The starting design was an antibody Fv, a paired VH and VL, with no reliably predicted way of sitting on its target, an iron ABC transporter substrate-binding protein from an unclassified Picosynechococcus. The target sequence shown may be just one domain of that protein.

Target sequence: MANITYVPANKDVIAADGANLREKALQNGVDLYTFGGKLMNCGGVGQCGTCIVEILEGMENLSPKTDFEERRLKRKPPTYRLACQTLAHGDVVVKTKP

Starting design: VH: QVQLQESGPGLVKPSETLSLTCTVSGFSYKFFLLHWVRQAPGKGLEWLGVITRSGNTNYNTPFTSRLTISVDTSKNQFSLKLSSVTAADTAVYYCARQRNNALLHWGQGTLVTVSS VL: EIVLTQSPDFQSVTPKEKVTITCRASQSVKKNLHWYQQKPDQSPKLLIKHASTLQSGIPSRFSGSGSGTDFTLTINSLEAEDAATYYCQQDFSSIYTFGQGTKLEIK

Every structure was computed, and every effect came from comparing predicted interfaces rather than from measurement. Each candidate was made from the best design so far, called the parent, and judged against it. Binder residues are marked VH or VL and numbered sequentially along each chain, not by an antibody numbering scheme.

## Candidate 1: VH F31D

VH F31D, in CDR-H1, was predicted to be deleterious. It exchanged a hydrophobic ring for a short, negatively charged side chain that is costly to bury. Neither design could be placed reliably on the target, so no particular contact could be blamed.

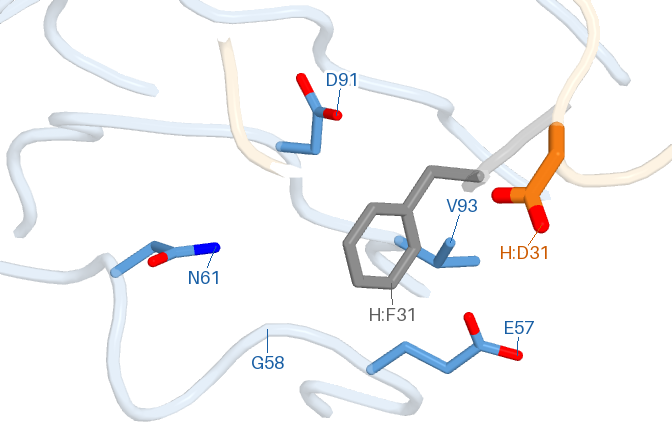
VH F31D with target E57, G58, N61, D91 and V93; in the close-ups the old side chain is gray, the new one orange and the target's residues blue. Here and below, any dashes link polar atoms that lie close in one sampled model; the text counts only contacts that most of the models share.

## Candidate 2: VH Q98Y

With VH Q98Y in CDR-H3, predicted affinity fell. Glutamine has a flexible amide that both donates and accepts hydrogen bonds, whereas tyrosine is bulkier and stiffer. The docking remained uncertain, leaving open which difference mattered.

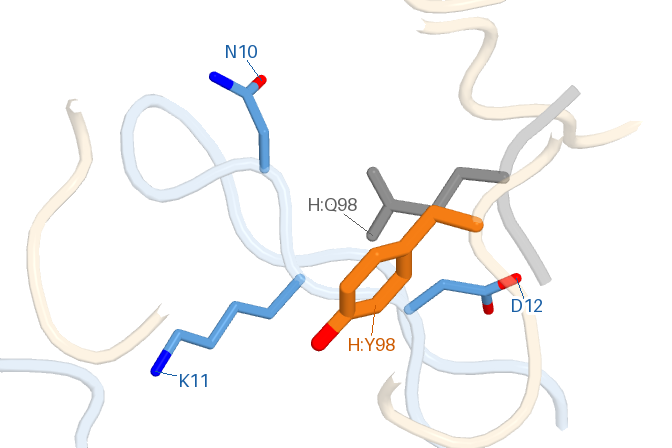
VH Q98Y with target N10, K11 and D12.

## Candidate 3: VH V50Y

VH V50Y put a large aromatic ring in place of a compact CDR-H2 side chain, and the modelled interface deteriorated. Crowding was one possible cause, but there was no dependable arrangement of the complex in which to check it.

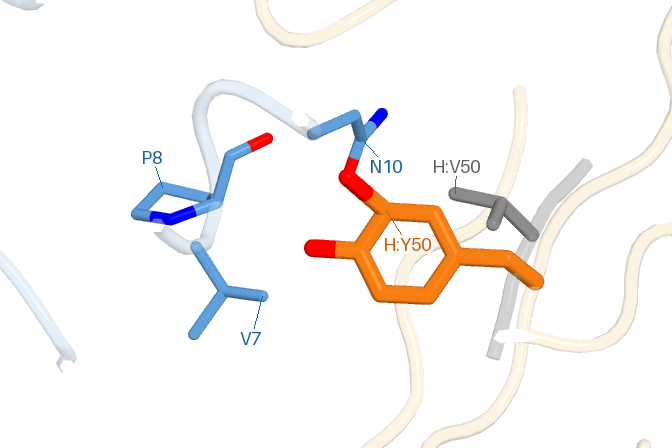
VH V50Y with target V7, P8 and N10.

## Candidate 4: VH L33R

The CDR-H1 mutation VH L33R lowered predicted affinity. A long, charged arginine needs water or polar partners and may have suited this position less well than leucine. With the binder's placement unresolved, that was only an inference from chemistry.

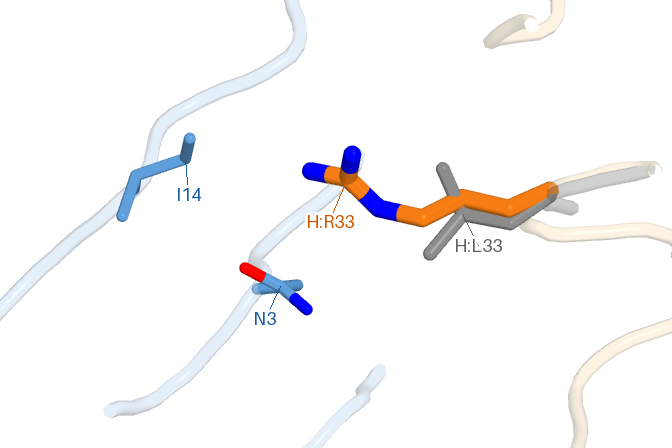
VH L33R with target N3 and I14, the old binder laid onto the new pose.

## Candidate 5: VH F31Y+R99S

VH F31Y+R99S was predicted to be deleterious. It added a hydroxyl to the CDR-H1 ring and reduced a CDR-H3 arginine to a small, neutral serine. No trustworthy contacts emerged, and the two effects could not be separated.

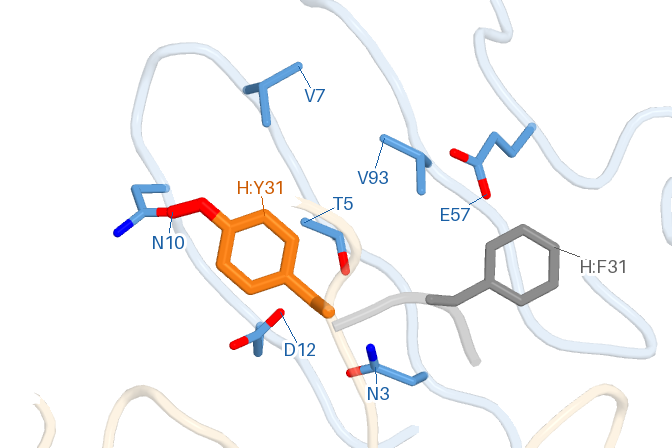
VH F31Y with target N3, T5, V7, N10, D12, E57 and V93.

## Candidate 6: VH F31I+N58I

Under VH F31I+N58I, the modelled interface deteriorated. Branched, nonpolar isoleucine replaced both an aromatic ring in CDR-H1 and a polar amide in CDR-H2. Either mutation could have been responsible, and the complex was too uncertain to tell.

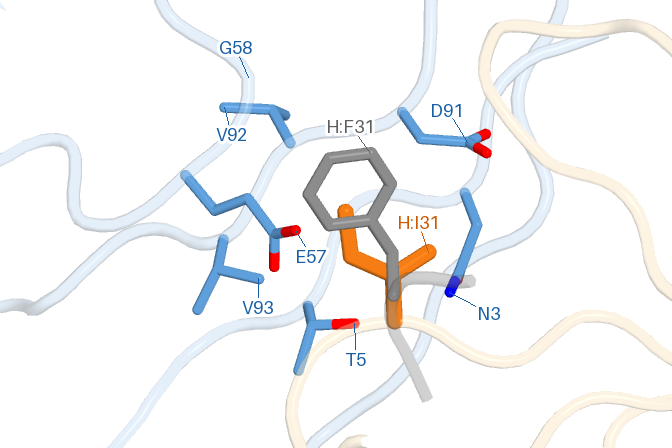
VH F31I with target N3, T5, E57, G58, D91, V92 and V93.

## Candidate 7: VH N101I

VH N101I, in CDR-H3, made predicted affinity fall. Isoleucine cannot form side-chain hydrogen bonds and permits fewer backbone shapes than asparagine. Either could matter in a loop, although no reliable docking was available to support these explanations.

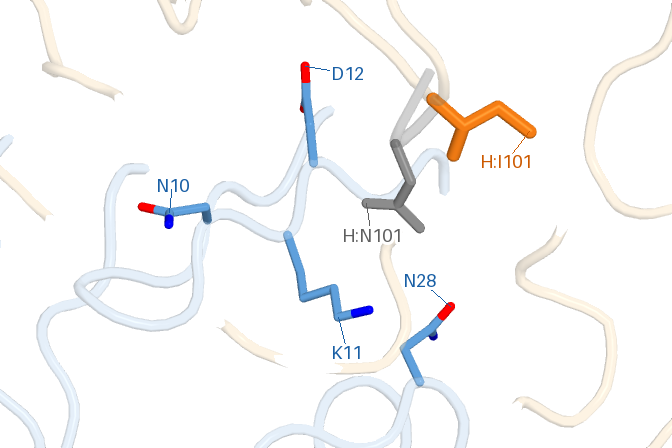
VH N101I with target N10, K11, D12 and N28.

## Candidate 8: VH R99Y

With VH R99Y in CDR-H3, predicted affinity rose. The Fv now took a defined position, with the new tyrosine resting against I14 on a target strand. An aromatic ring plausibly made a better neighbour for that hydrophobic side chain than a charged arginine had.

In this arrangement, VH F31 lay against target E57, G58, D91 and V93, while VH Q98 formed hydrogen bonds to target D12 and the backbone of target N10. This candidate became the parent.

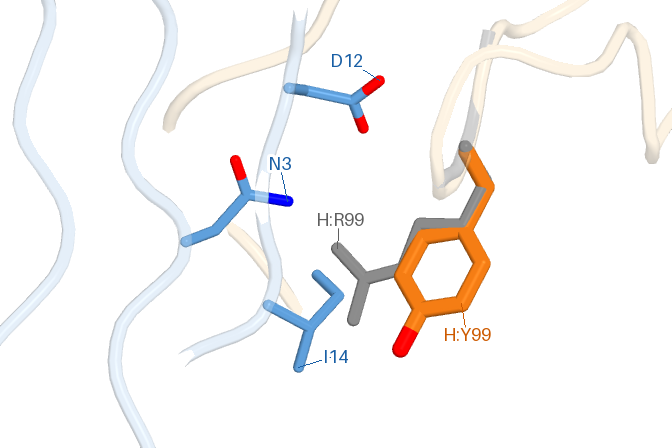
VH R99Y with target N3, D12 and I14.

## Candidate 9: VH F31W+Q98Y

VH F31W+Q98Y sent predicted affinity sharply down. It enlarged both the ring lying against target E57, G58, D91 and V93 and the side chain hydrogen-bonded to target N10 and D12, and the defined docking was lost. VH Q98Y had already been unfavorable alone in the starting design, but the tryptophan's share was unknown.

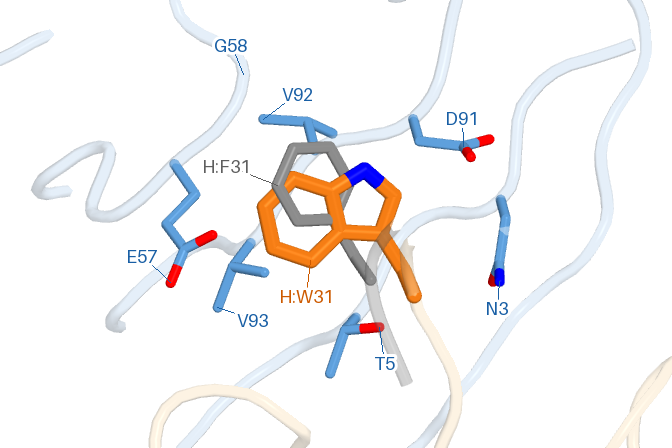
VH F31W with target N3, T5, E57, G58, D91, V92 and V93.

## Candidate 10: VH F31L

VH F31L was predicted to be deleterious. The parent's phenylalanine covered the patch formed by target E57, G58, D91 and V93; with leucine, the binder could no longer be placed with confidence. Since aspartate had also fared poorly, and leucine preserved hydrophobicity, the ring's size and flat shape probably mattered.

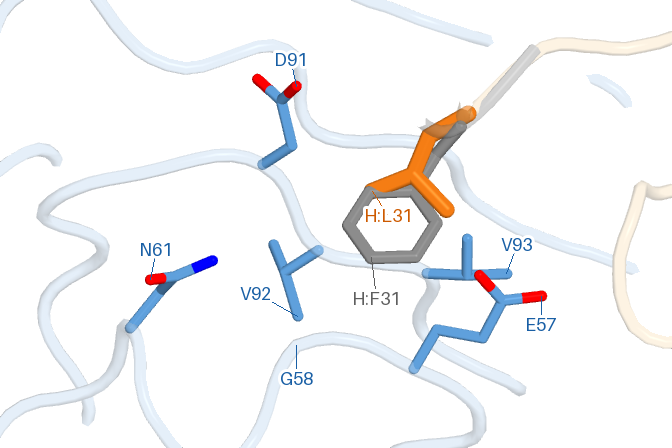
VH F31L with target E57, G58, N61, D91, V92 and V93.

## Candidate 11: VH N58I

When VH N58I was made alone, the modelled interface deteriorated severely. The CDR-H2 asparagine had only grazed target N10, yet replacing it left the complex without a reliable arrangement. So slight a contact did not explain so large a loss; the asparagine may have helped shape its own loop.

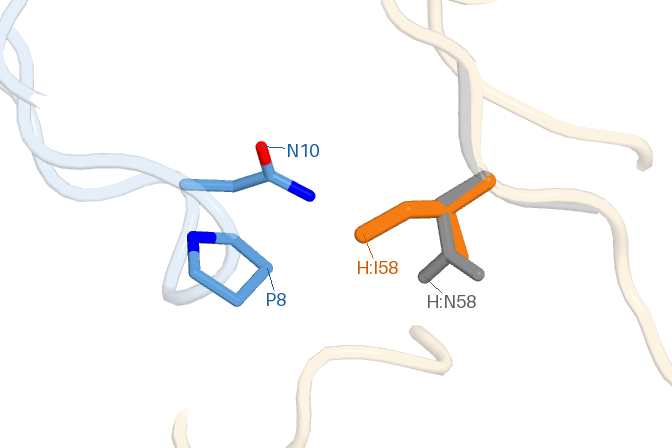
VH N58I with target P8 and N10, the variant laid onto the parent's pose.

## Candidate 12: VH N56M + VL Y96W

VH N56M + VL Y96W was predicted to be strongly beneficial. In CDR-H2, an asparagine that had only brushed target L56 became a methionine that packed against target V7, a natural partner for a flexible, nonpolar side chain. In CDR-L3, the tyrosine's hydrogen bond to the backbone of target N10 disappeared, and the tryptophan found no consistent contact. VH F31 also lost its packing against target V93.

The methionine offered the most visible explanation, but the tryptophan might have acted indirectly, and neither was tested alone. Both were carried forward, joining VH R99Y in the new parent.

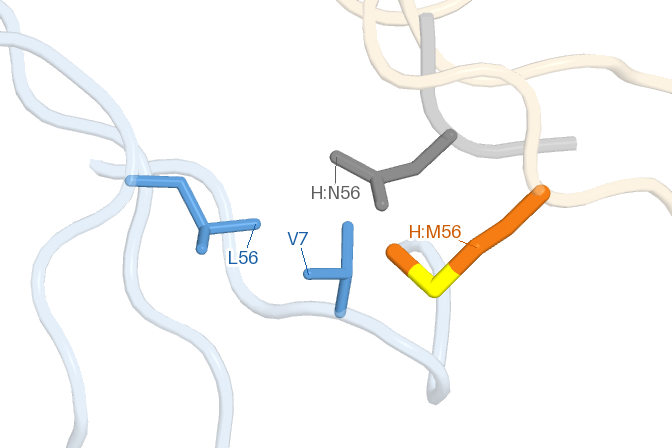
VH N56M with target V7 and L56.

## Candidate 13: VH S54L

VH S54L, in CDR-H2, left predicted affinity essentially unchanged. Serine had scarcely reached target L56, whereas leucine packed against target L56 and E57. Elsewhere, VH F31 regained target V93 and VH Q98 added packing against target D12. The extra contacts brought no net advantage, and the parent was kept.

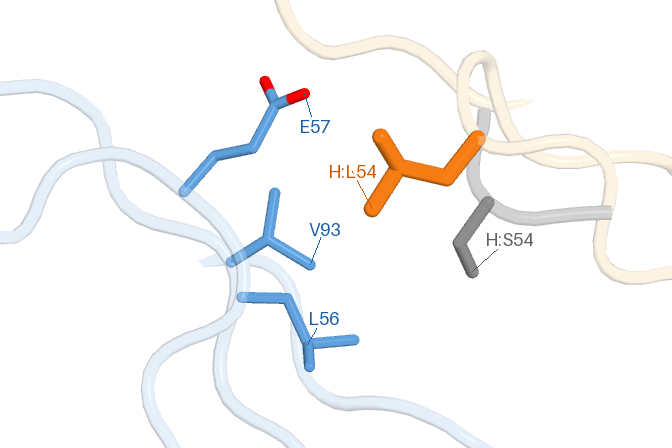
VH S54L with target L56, E57 and V93.

## Candidate 14: VL F92Q

The CDR-L3 mutation VL F92Q was predicted to be neutral. Phenylalanine and glutamine each made only glancing contact with target K11. That such different side chains performed alike suggested that this position contributed little, and the mutation was not retained.

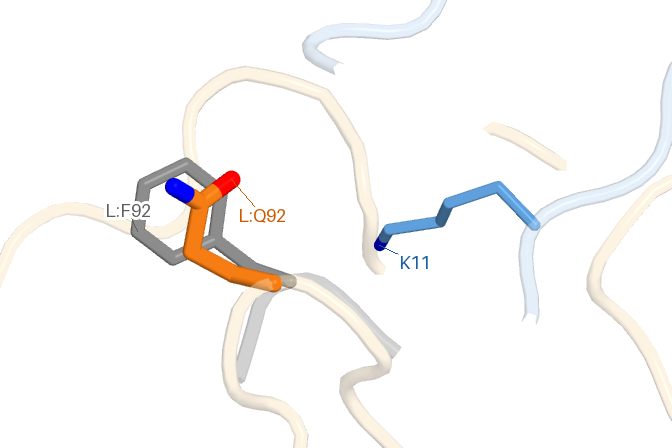
VL F92Q with target K11.

## Candidate 15: VH N100R

After VH N100R in CDR-H3, predicted affinity fell steeply. The asparagine had packed against target I14 while its backbone hydrogen-bonded to target D12; with arginine, no dependable docking remained. Arginine could in principle make the same backbone bond, so its length or charge probably disturbed the loop's close approach to the target strand.

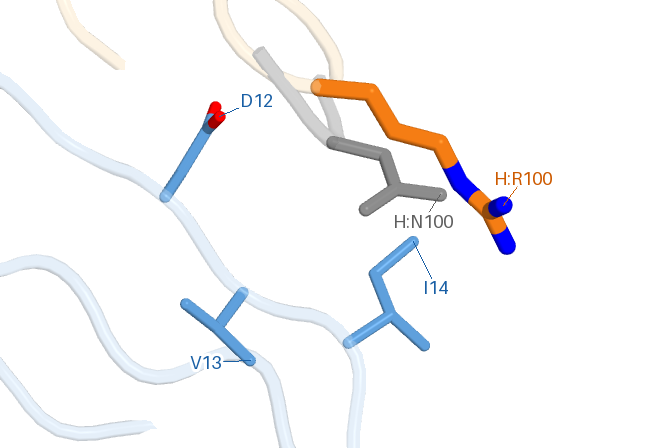
VH N100R with target D12, V13 and I14.

## Candidate 16: VH F32L+S54I

VH F32L+S54I was predicted to be deleterious. Isoleucine packed against target L56, which serine had only skimmed, and VH F31 and VH L33 gained packing against target V93 and D12, respectively. VH position 32, in CDR-H1, had no persistent target contact before or after.

These contacts did not account for the decline. Because leucine at VH position 54 had been neutral, a structural role for VH F32 seemed possible, but isoleucine branches differently and could not be cleared.

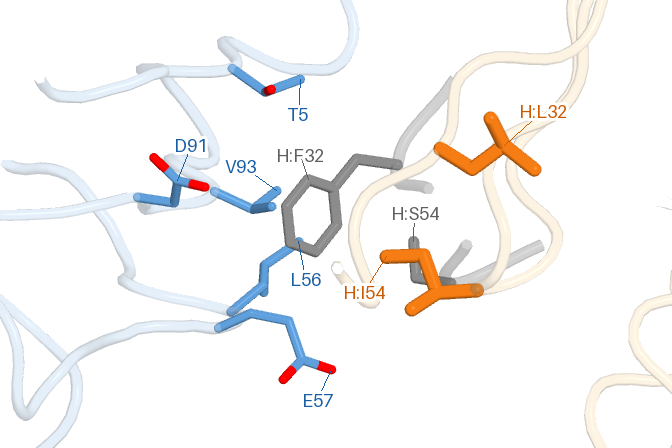
VH F32L+S54I with target T5, L56, E57, D91 and V93.

## Candidate 17: VH R53Y

With VH R53Y in CDR-H2, the modelled interface improved. Arginine had formed a salt bridge with target E57, a residue the tyrosine touched only lightly. However, VH F31 recovered its packing against target V93, and VH Y99 gained packing against target N3.

A salt bridge can be worth little once the cost of stripping water from both charges is paid, and a better fit of the neighbouring loops may have outweighed its loss. This candidate became the parent.

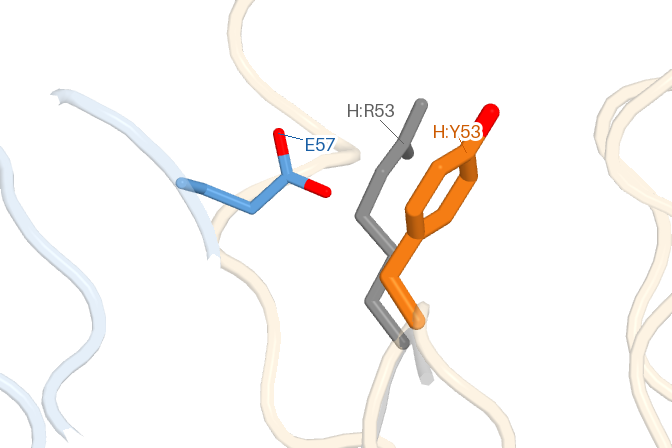
VH R53Y with target E57.

## Candidate 18: VH L33I + VL F92I

VH L33I + VL F92I produced a large fall in predicted affinity. The CDR-H1 leucine had packed against target T5 and N10; isoleucine met target T5 and D12 instead, while VH V50 picked up target N10. VL position 92 remained marginally in contact with target K11.

The rearranged packing and the neutrality of VL F92Q pointed toward VH L33I as the cause, without isolating it. Neither mutation was kept.

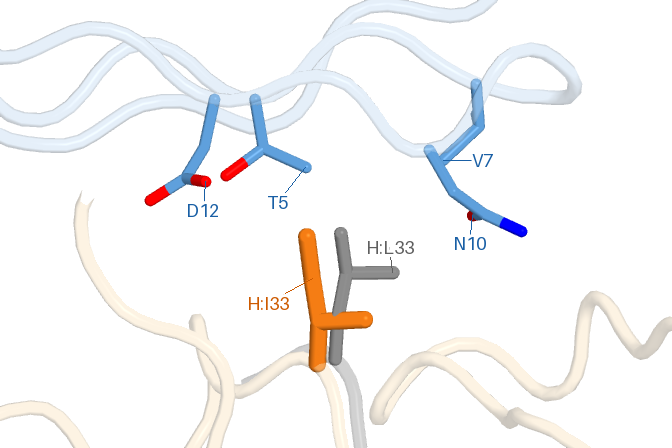
VH L33I with target T5, V7, N10 and D12.

## The final design and what the target wants

The best design overall was candidate 17, carrying VH R53Y+N56M+R99Y and VL Y96W. Its predicted affinity was far above that of the starting design, and its interface was modelled with confidence.

Final design: VH: QVQLQESGPGLVKPSETLSLTCTVSGFSYKFFLLHWVRQAPGKGLEWLGVITYSGMTNYNTPFTSRLTISVDTSKNQFSLKLSSVTAADTAVYYCARQYNNALLHWGQGTLVTVSS VL: EIVLTQSPDFQSVTPKEKVTITCRASQSVKKNLHWYQQKPDQSPKLLIKHASTLQSGIPSRFSGSGSGTDFTLTINSLEAEDAATYYCQQDFSSIWTFGQGTKLEIK

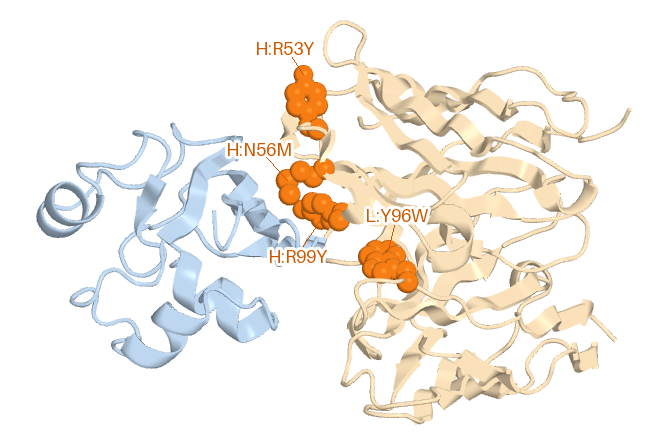
The whole final complex, with the target in pale blue, the binder in pale orange and the side chains that differ from the start as orange spheres.

The predictions favored a polar core along the target strand from N10 to D12. VH Q98 hydrogen-bonded to target N10 and D12, while VH N100 and VH N101 bonded to target D12 through their backbones. VH N101 also packed against target K11, which VL D91 held by a salt bridge and a backbone hydrogen bond. This argued for keeping amides at those CDR-H3 positions and an acid at VL position 91, although the latter was never varied.

Around that core, the predictions favored well-fitted aromatic and nonpolar side chains: VH F31 against target E57, G58 and D91 to V93; VH Y99 against target N3 and I14; VH L33 against target T5 and N10; and VH M56 against target V7 and P8, with VH T52 also meeting target V7. Tyrosine was preferred to arginine at VH position 53, and VH M56 was supported only together with VL W96.

The predictions counselled against replacing VH F31 or VH N58, placing arginine at VH positions 33, 99 or 100, and introducing tyrosine at VH positions 50 or 98 or isoleucine at VH position 101. Extra hydrophobic contact at VH position 54 brought no predicted benefit.